# Designing a nanobody against Immunity protein 53

The target is Immunity protein 53 of a Bacteroidota polymorphic toxin system: MNWTPITFEELKIVISNGEHNMDQNLLDFWNKIKTVPKKWSEAEYGDEGNGFWVVARFKNLVVYYNDIEEGFNISEFKYEGEIQEYGAEQDELNFAIYKLVELKNYLFLS

The starting nanobody, numbered sequentially along its chain: QVQLVESGGGLVQAGGSLRLSCAASGLTLLLMTMAWFRRAPGKEREFVAAIIPVRGSTYYADSVKGRFTISRDHAKNTVSLQMNSLRPEDTAVYYCAATSSWRTNLLTREGVYRYWGQGTRVTVSA

In silico complex, binder last:
Amino acid sequence: MNWTPITFEELKIVISNGEHNMDQNLLDFWNKIKTVPKKWSEAEYGDEGNGFWVVARFKNLVVYYNDIEEGFNISEFKYEGEIQEYGAEQDELNFAIYKLVELKNYLFLS
Amino acid sequence: QVQLVESGGGLVQAGGSLRLSCAASGLTLLLMTMAWFRRAPGKEREFVAAIIPVRGSTYYADSVKGRFTISRDHAKNTVSLQMNSLRPEDTAVYYCAATSSWRTNLLTREGVYRYWGQGTRVTVSA
């Protein structure tokens, strides 16, 4: 009955599954922005698991795994180590990366 | 902390125009579905308009189509609602709302939106 935080070993499996679902364009971008997974604090729901795992960084945005909702989400950050936006999406990693590719392509034209 | 702050409400005569603005902090509007809802006195909050992430396709309640325009300015991180040809039945408190969902089939449901402003009052006199 008790929820427990995702372990780093479990997270690696979730990431691998997401990578397998990426086409080459997404994989190339993911490989440029991915980081060594590290827990960042999140004020609203993050305390139960000592934060959420951040797995990528693009500009002032981070991709993190919400292990309560079982999905990847995106947040701005002002200070490294602090997630500002709680997201409850249940996205697989490839879709979270797709969102960032869409954003990147839009901003390139401006 | 994520914050949405509406402005631009006021008193206007029927047939007039008003522009509402919603300033966001702590989130990137281009990654969010942004919406306006309104609550008239004695009524439940109802959907007015939405703009989806990145591409910015827009959606409107039937009652405001052709009169209201939702737009966003990503450089200023603001969303606006241009309201033209206002009618007394447009009188309401207008709320800005945001969700990280990219799904378009639930845009009109207030329960989908995680972040809300405090609202700005619009009164349209006969």
């Amino acid at each position: 009955m008790n929820w427990t935080p995702i372990t780093f070993e479990e997270l690696k499996i979730v990431i691998s599954n997401g990578e397998h679902n990426m086409d080459q364009n997404l994989l190339d971008f993911w490989n440029k922005i991915k980081t060594v997974p590290k827990k960042w604090s999140e004020a609203e729901y993050g305390d139960e698991g000592n934060g959420f795992w951040v797995v990528a960084r693009f500009k002032n945005l981070v991709v993190y795994y919400n292990d309560i909702e079982e999905g990847f989400n995106i947040s701005e950050f002002k200070y490294e180590g602090e997630i500002q936006e709680y997201g409850a999406e249940q996205d697989e990693l490839n879709f979270a990366i797709y969102k960032l590719v869409e954003l990147k392509n839009y901003l390139f034209l401006s | 902390q994520v914050q949405l702050v509406e402005s631009g409400g006021g008193l206007v005569q029927a047939g007039g125009s008003l522009r509402l603005s919603c300033a966001a902090s702590g989130l990137t509007l281009l990654l969010m579905t942004m919406a306006w809802f309104r609550r008239a006195p004695g009524k439940e909050r109802e959907f007015v308009a939405a703009i989806i992430p990145v591409r910015g396709s827009t959606y409107y309640a039937d009652s405001v189509k052709g009169r209201f325009t939702i737009s966003r300015d990503h450089a200023k991180n603001t969303v606006s609602l241009q309201m033209n040809s206002l009618r007394p039945e447009d009188t309401a408190v207008y709320y800005c709302a945001a969700t990280s969902s990219w799904r378009t089939n639930l845009l009109t449901r207030e329960g989908v939106y995680r972040y809300w402003g405090q609202g700005t009052r619009v009164t349209v006199s006969a």

Every structure and outcome here is a computed prediction, not a laboratory measurement.

## 1. T28I and S100Y

Do T28I and S100Y tend to improve or spoil binding? They are predicted to spoil it badly. In the baseline, the best design so far, binder T28 in CDR1 hydrogen-bonds to target E76, and binder S100 in CDR3 to target E89. The candidate has no reliable placement on the target, so its contacts cannot explain the drop.

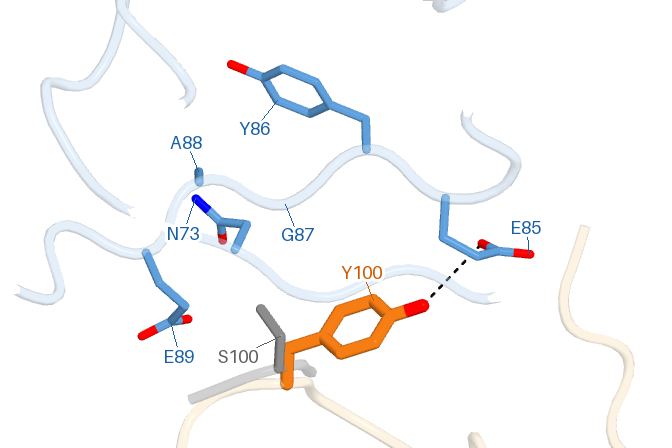
S100Y near target E85, Y86 and E89, with the old side chain gray, the new one orange and target residues blue. Here and below, any dashes link polar atoms that lie close in one sampled model; the text follows the consensus of the predictions, so the two can differ.

## 2. G26S and R114I

Do G26S and R114I strengthen the binder's hold? No, predicted binding gets much weaker. Binder G26 only grazes target E76, Q84 and E85, while binder R114 forms a salt bridge with target E44 and rests against Y86. No dependable complex emerges, and neither mutation can be singled out.

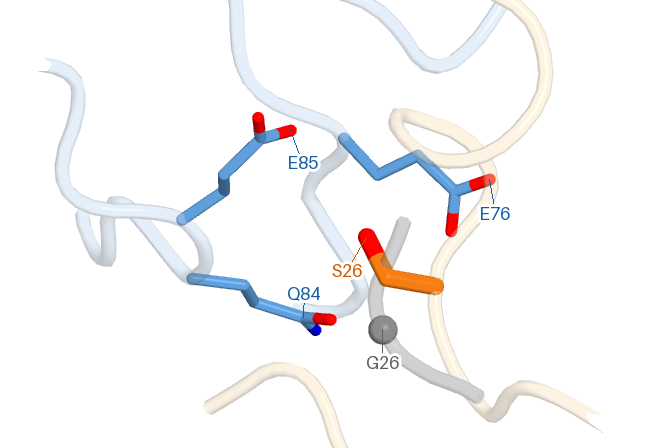
G26S overlaid on the baseline pose, near target E76, Q84 and E85.

## 3. L30W

Does the L30W candidate at least equal the baseline? No, it is predicted to fall far short. Binder L30 lies against L103 and Y106 on a target helix, and with tryptophan there the binding position becomes uncertain. This hydrophobic patch probably has room for leucine but not for a bulky double ring.

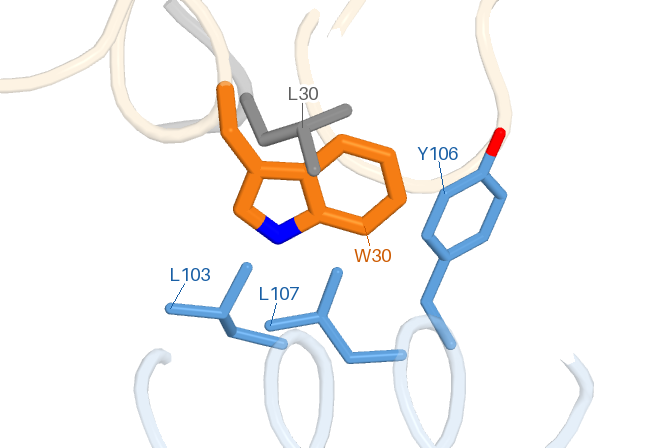
L30W overlaid on the baseline pose, near target L103, Y106 and L107.

## 4. G26H and R114E

Are G26H and R114E likely to help or harm binding? They are expected to harm it greatly. Histidine adds bulk where glycine skims the target, and glutamate replaces the positive partner of target E44. Crowding or repulsion is conceivable, but there is no trustworthy pose to confirm either.

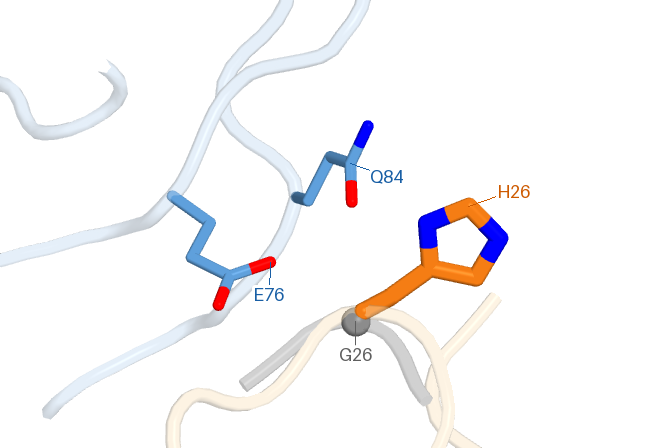
G26H overlaid on the baseline pose, near target E76 and Q84.

## 5. P53W and S100Y

Do P53W and S100Y tighten the binder's grip? Yes, predicted binding strengthens, and both enter the baseline. In CDR2, W53 hydrogen-bonds to target Y106, where proline makes no lasting contact. Binder Y100 loses serine's hydrogen bond to target E89 but still leans on it, and adds a backbone hydrogen bond to target K99. The larger residues seem to tie both loops to the helix, though their contributions cannot be separated.

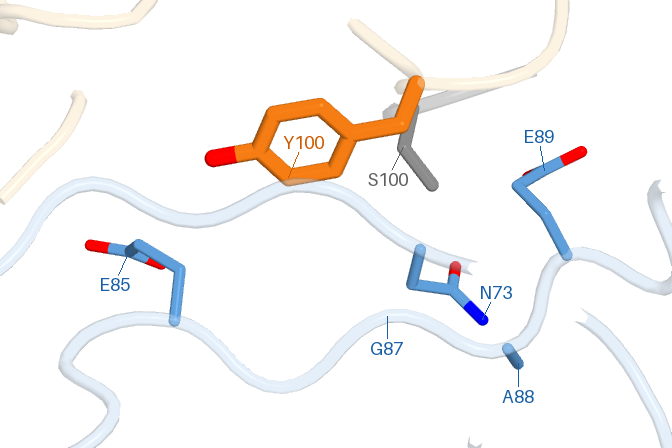
S100Y beside target N73, E85, G87 and E89.

## 6. L27S, W53Q, S101N and R114T

With the baseline as the bar, do L27S, W53Q, S101N and R114T clear it? No, modelled binding falls short. Binder positions 27, 53 and 101 lose hydrogen bonds to target E76, Y106 and E89 respectively, and binder T114 lets go of target E44 and Y86. Several of these losses may contribute.

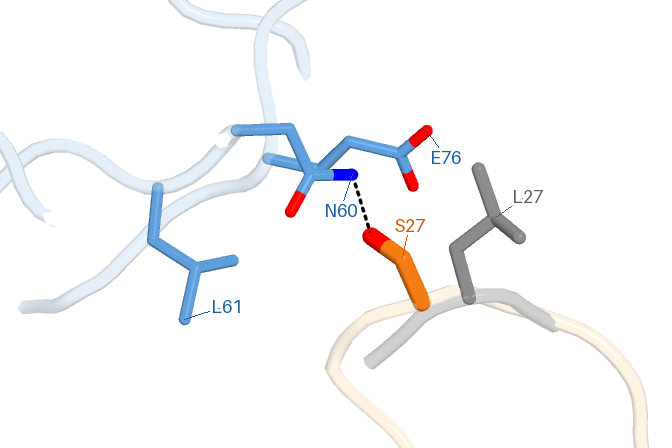
L27S beside target N60, L61 and E76.

## 7. R114I and Y115N

Do R114I and Y115N tend to improve or spoil binding? They seem to do neither in the prediction, and the baseline stands. Binder position 114 gives up its bonds to target E44 and Y86, and position 115 its hydrogen bond to target E85. These polar links appear dispensable, perhaps because water satisfies the same groups.

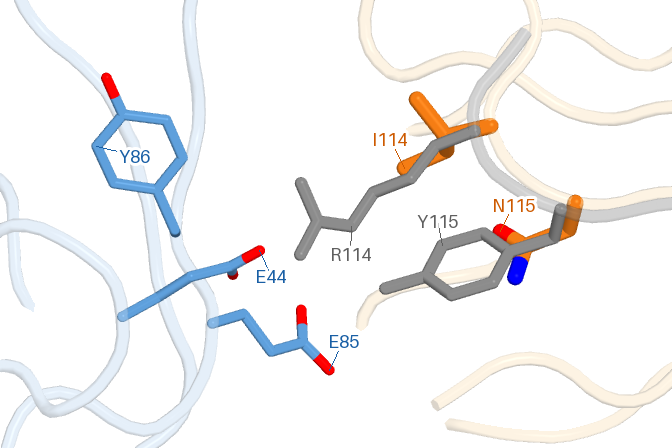
R114I and Y115N beside target E44, E85 and Y86.

## 8. R55S, Y100L, R103G and R114I

Do R55S, Y100L, R103G and R114I strengthen the hold? No, computed binding is far weaker. Binder L100 keeps tyrosine's contacts, but replacing binder R55, R103 and R114 removes a hydrogen bond to target Y98 and salt bridges to target D91 and E44, respectively. Since candidate 7 tolerates R114I, suspicion falls on the other changes, or on shedding three positive charges near an acidic surface.

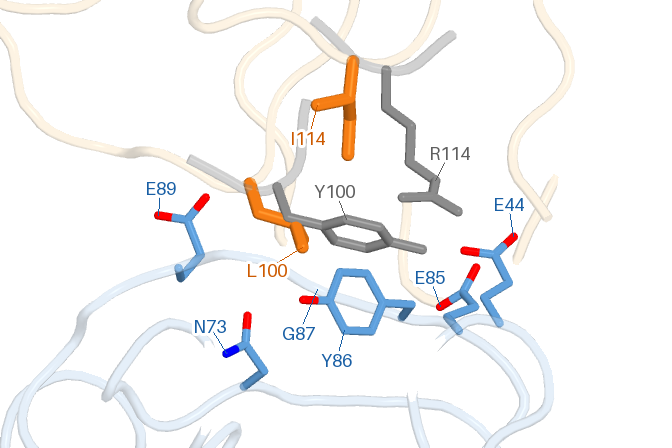
Y100L and R114I beside target E44, E85, Y86 and E89.

## 9. L27V, S101A, R114A and Y115A

Does a candidate with L27V, S101A, R114A and Y115A measure up to the baseline? No, it is expected to bind less well. Binder V27 still touches target E76 but loses the backbone hydrogen bond, whereas binder A101 keeps its own to target E89. Binder positions 114 and 115 disengage, as in candidate 7, making the shortened residue 27 the likelier cause.

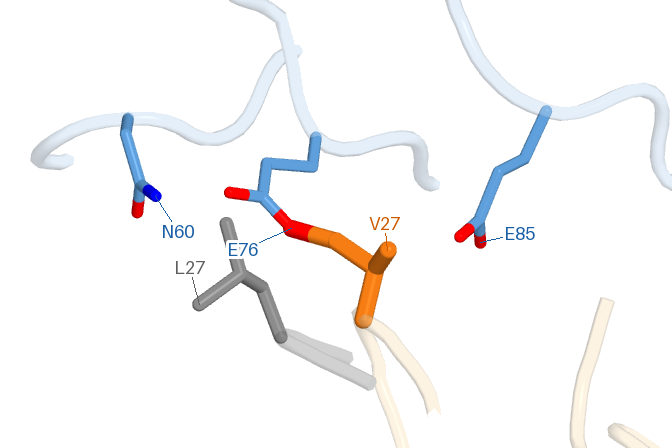
L27V beside target N60, E76 and E85.

## 10. Y100M and W102F

Would Y100M and W102F improve binding or spoil it? They are predicted to spoil it severely. Binder M100 retains tyrosine's contacts and also reaches target I74. Binder W102 spans target F95, Y98, K99 and E102, but phenylalanine covers only F95 and K99. Reduced coverage of the helix is the more plausible explanation.

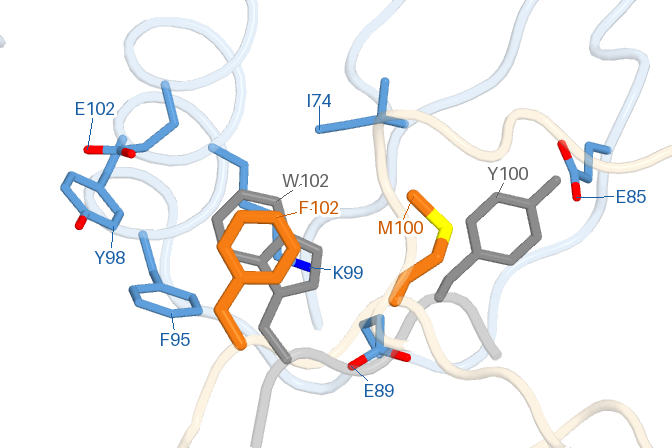
W102F and Y100M beside target I74, E89, F95, Y98, K99 and E102.

## 11. T28H and W53M

Do T28H and W53M make the binder hold more firmly? No, modelled binding weakens sharply. Binder H28 stays against target E76 without threonine's backbone hydrogen bond, and binder M53 loses tryptophan's bond to target Y106. Binder L27 and L31 also slip off target E76 and L103, suggesting a wider disturbance of CDR1.

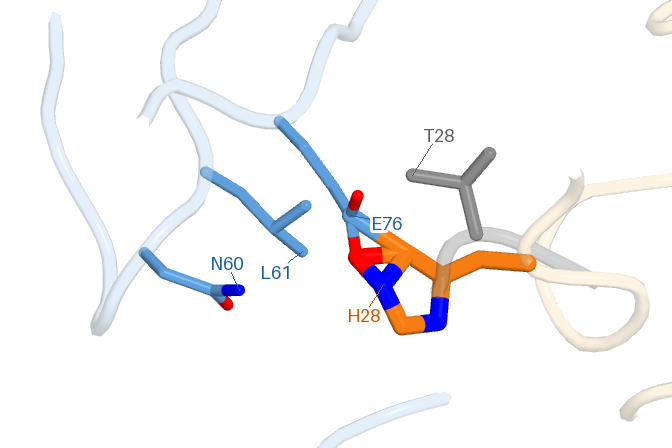
T28H beside target N60, L61 and E76.

## 12. L31I and N105G

Do L31I and N105G meet the baseline's standard? Yes, they are predicted to surpass it, and both carry forward. Binder I31 touches target I74 and L103 just as leucine does, and binder position 105 has no stable contact before or after. Binder L27 now meets target L61, and binder R114 settles against target Y86. Subtle loop adjustment may help, but the mutated residues' own contacts do not explain the gain.

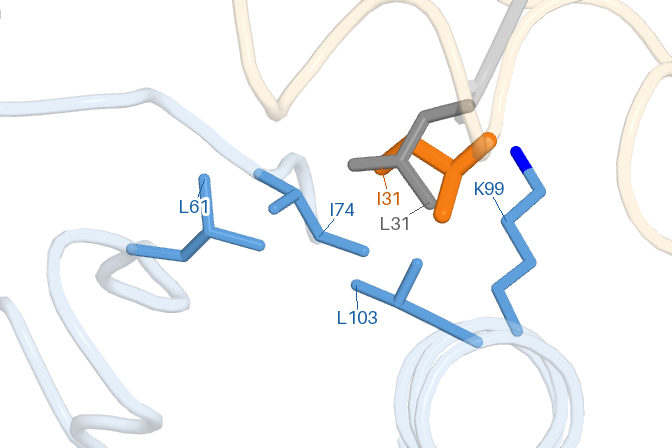
L31I beside target L61, I74, K99 and L103.

## 13. L30V, I31V, R55Y and S101I

Do L30V, I31V, R55Y and S101I tend to help or hurt? They greatly hurt predicted binding, leaving no convincing bound arrangement. The valines shorten two binder residues that touch target L103, and tyrosine cannot reproduce binder R55's salt bridge with target E102. Either could matter, as could new bulk at binder position 101, where serine only brushes target E89.

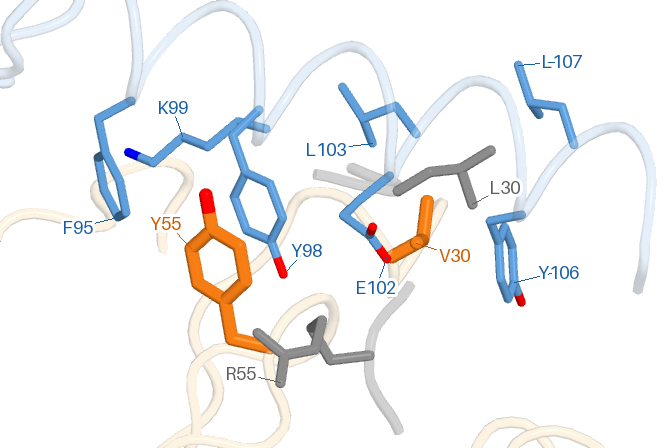
R55Y and L30V beside target Y98, E102, L103 and Y106.

## 14. T28I

Does T28I alone strengthen the hold? Yes, predicted binding is stronger, and the mutation joins the baseline. Binder T28, by now hydrogen-bonded to target E85, gives way to an isoleucine that nestles against target strand residues L61, I74, S75 and E76, with a backbone hydrogen bond to E76. Binder L27 also reaches target L107. Hydrophobic packing apparently suits this site, although the same mutation's presence in candidate 1 suggests that its value depends on the surrounding sequence.

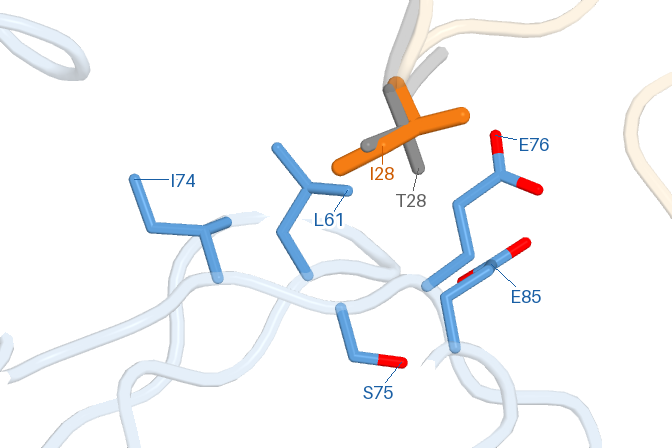
T28I beside target L61, I74, S75, E76 and E85.

## 15. G26Y and R55K

Is a candidate with G26Y and R55K at least as good as the baseline? No, its computed binding falls short. Binder Y26, like glycine, hardly meets target E76. Binder K55 loses arginine's hydrogen bond to target Y98 and salt bridge with E102. Charge alone seems insufficient, perhaps because arginine's longer, forked side chain can engage both partners.

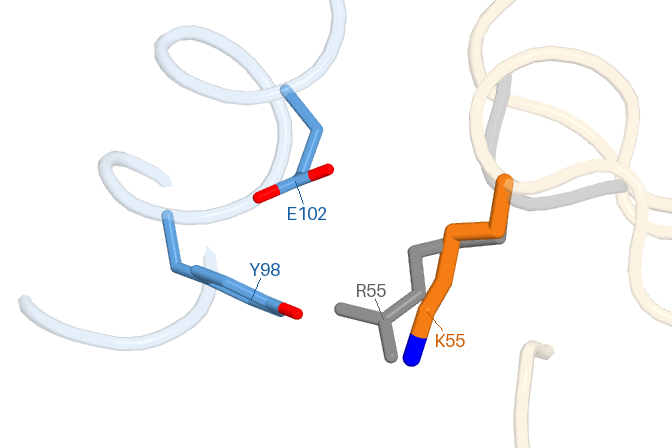
R55K beside target Y98 and E102.

## 16. Y100M, R103D, G111E and V112N

Do Y100M, R103D, G111E and V112N tend to improve or spoil binding? They are predicted to improve it, and all four are kept. Binder M100 leaves target G87 but preserves the contact with E89 and backbone hydrogen bond to K99. Binder D103 loses the salt bridge with target D91, binder positions 111 and 112 remain without steady contacts, and binder V2 regains target E85. These contacts do not clearly explain the gain, though methionine's presence here further implicates W102F in candidate 10.

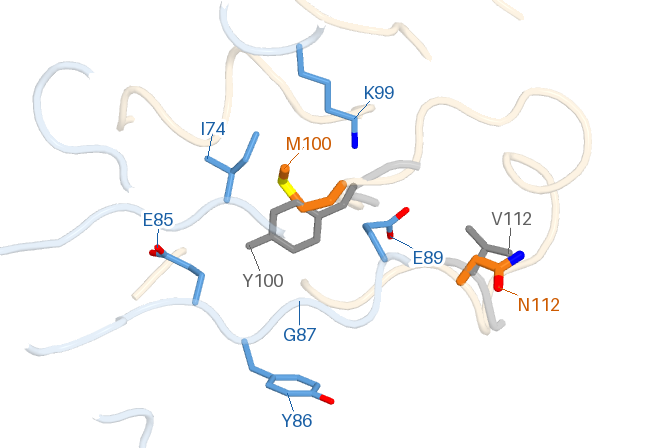
Y100M and V112N with target I74, G87, E89 and K99.

## What this target wants

Candidate 16 is the best overall, with a confidently modelled interface and far better predicted binding than the start. It carries T28I, L31I, P53W, S100M, R103D, N105G, G111E and V112N.

Its sequence: QVQLVESGGGLVQAGGSLRLSCAASGLILLIMTMAWFRRAPGKEREFVAAIIWVRGSTYYADSVKGRFTISRDHAKNTVSLQMNSLRPEDTAVYYCAATMSWDTGLLTREENYRYWGQGTRVTVSA

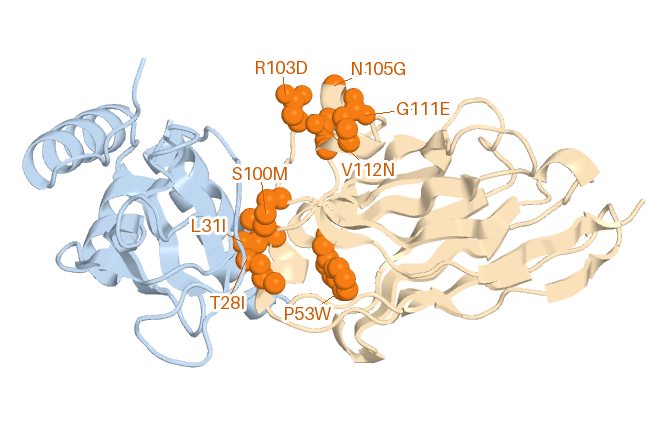
The final complex, with the target pale blue, the binder pale orange and side chains that differ from the start as orange spheres.

The predictions favor medium-sized aliphatic side chains in CDR1. Binder L27, I28, L30 and I31 cover target L61, I74, L103, Y106 and L107, with backbone hydrogen bonds to target E76.

Along the target helix, they favor large side chains with specific partners: binder W53 at target Y106, binder R55 at target Y98 and E102, and binder W102 across target F95, Y98, K99 and E102. Binder V54 adds packing, and position 100 accommodates methionine or tyrosine. The salt bridges from binder positions 103 and 114 appear optional.

The predictions argue most directly against tryptophan at binder position 30. They also discourage shortening L27, placing histidine at 28, or replacing W53, R55 or W102, though those warnings come from candidates carrying several mutations.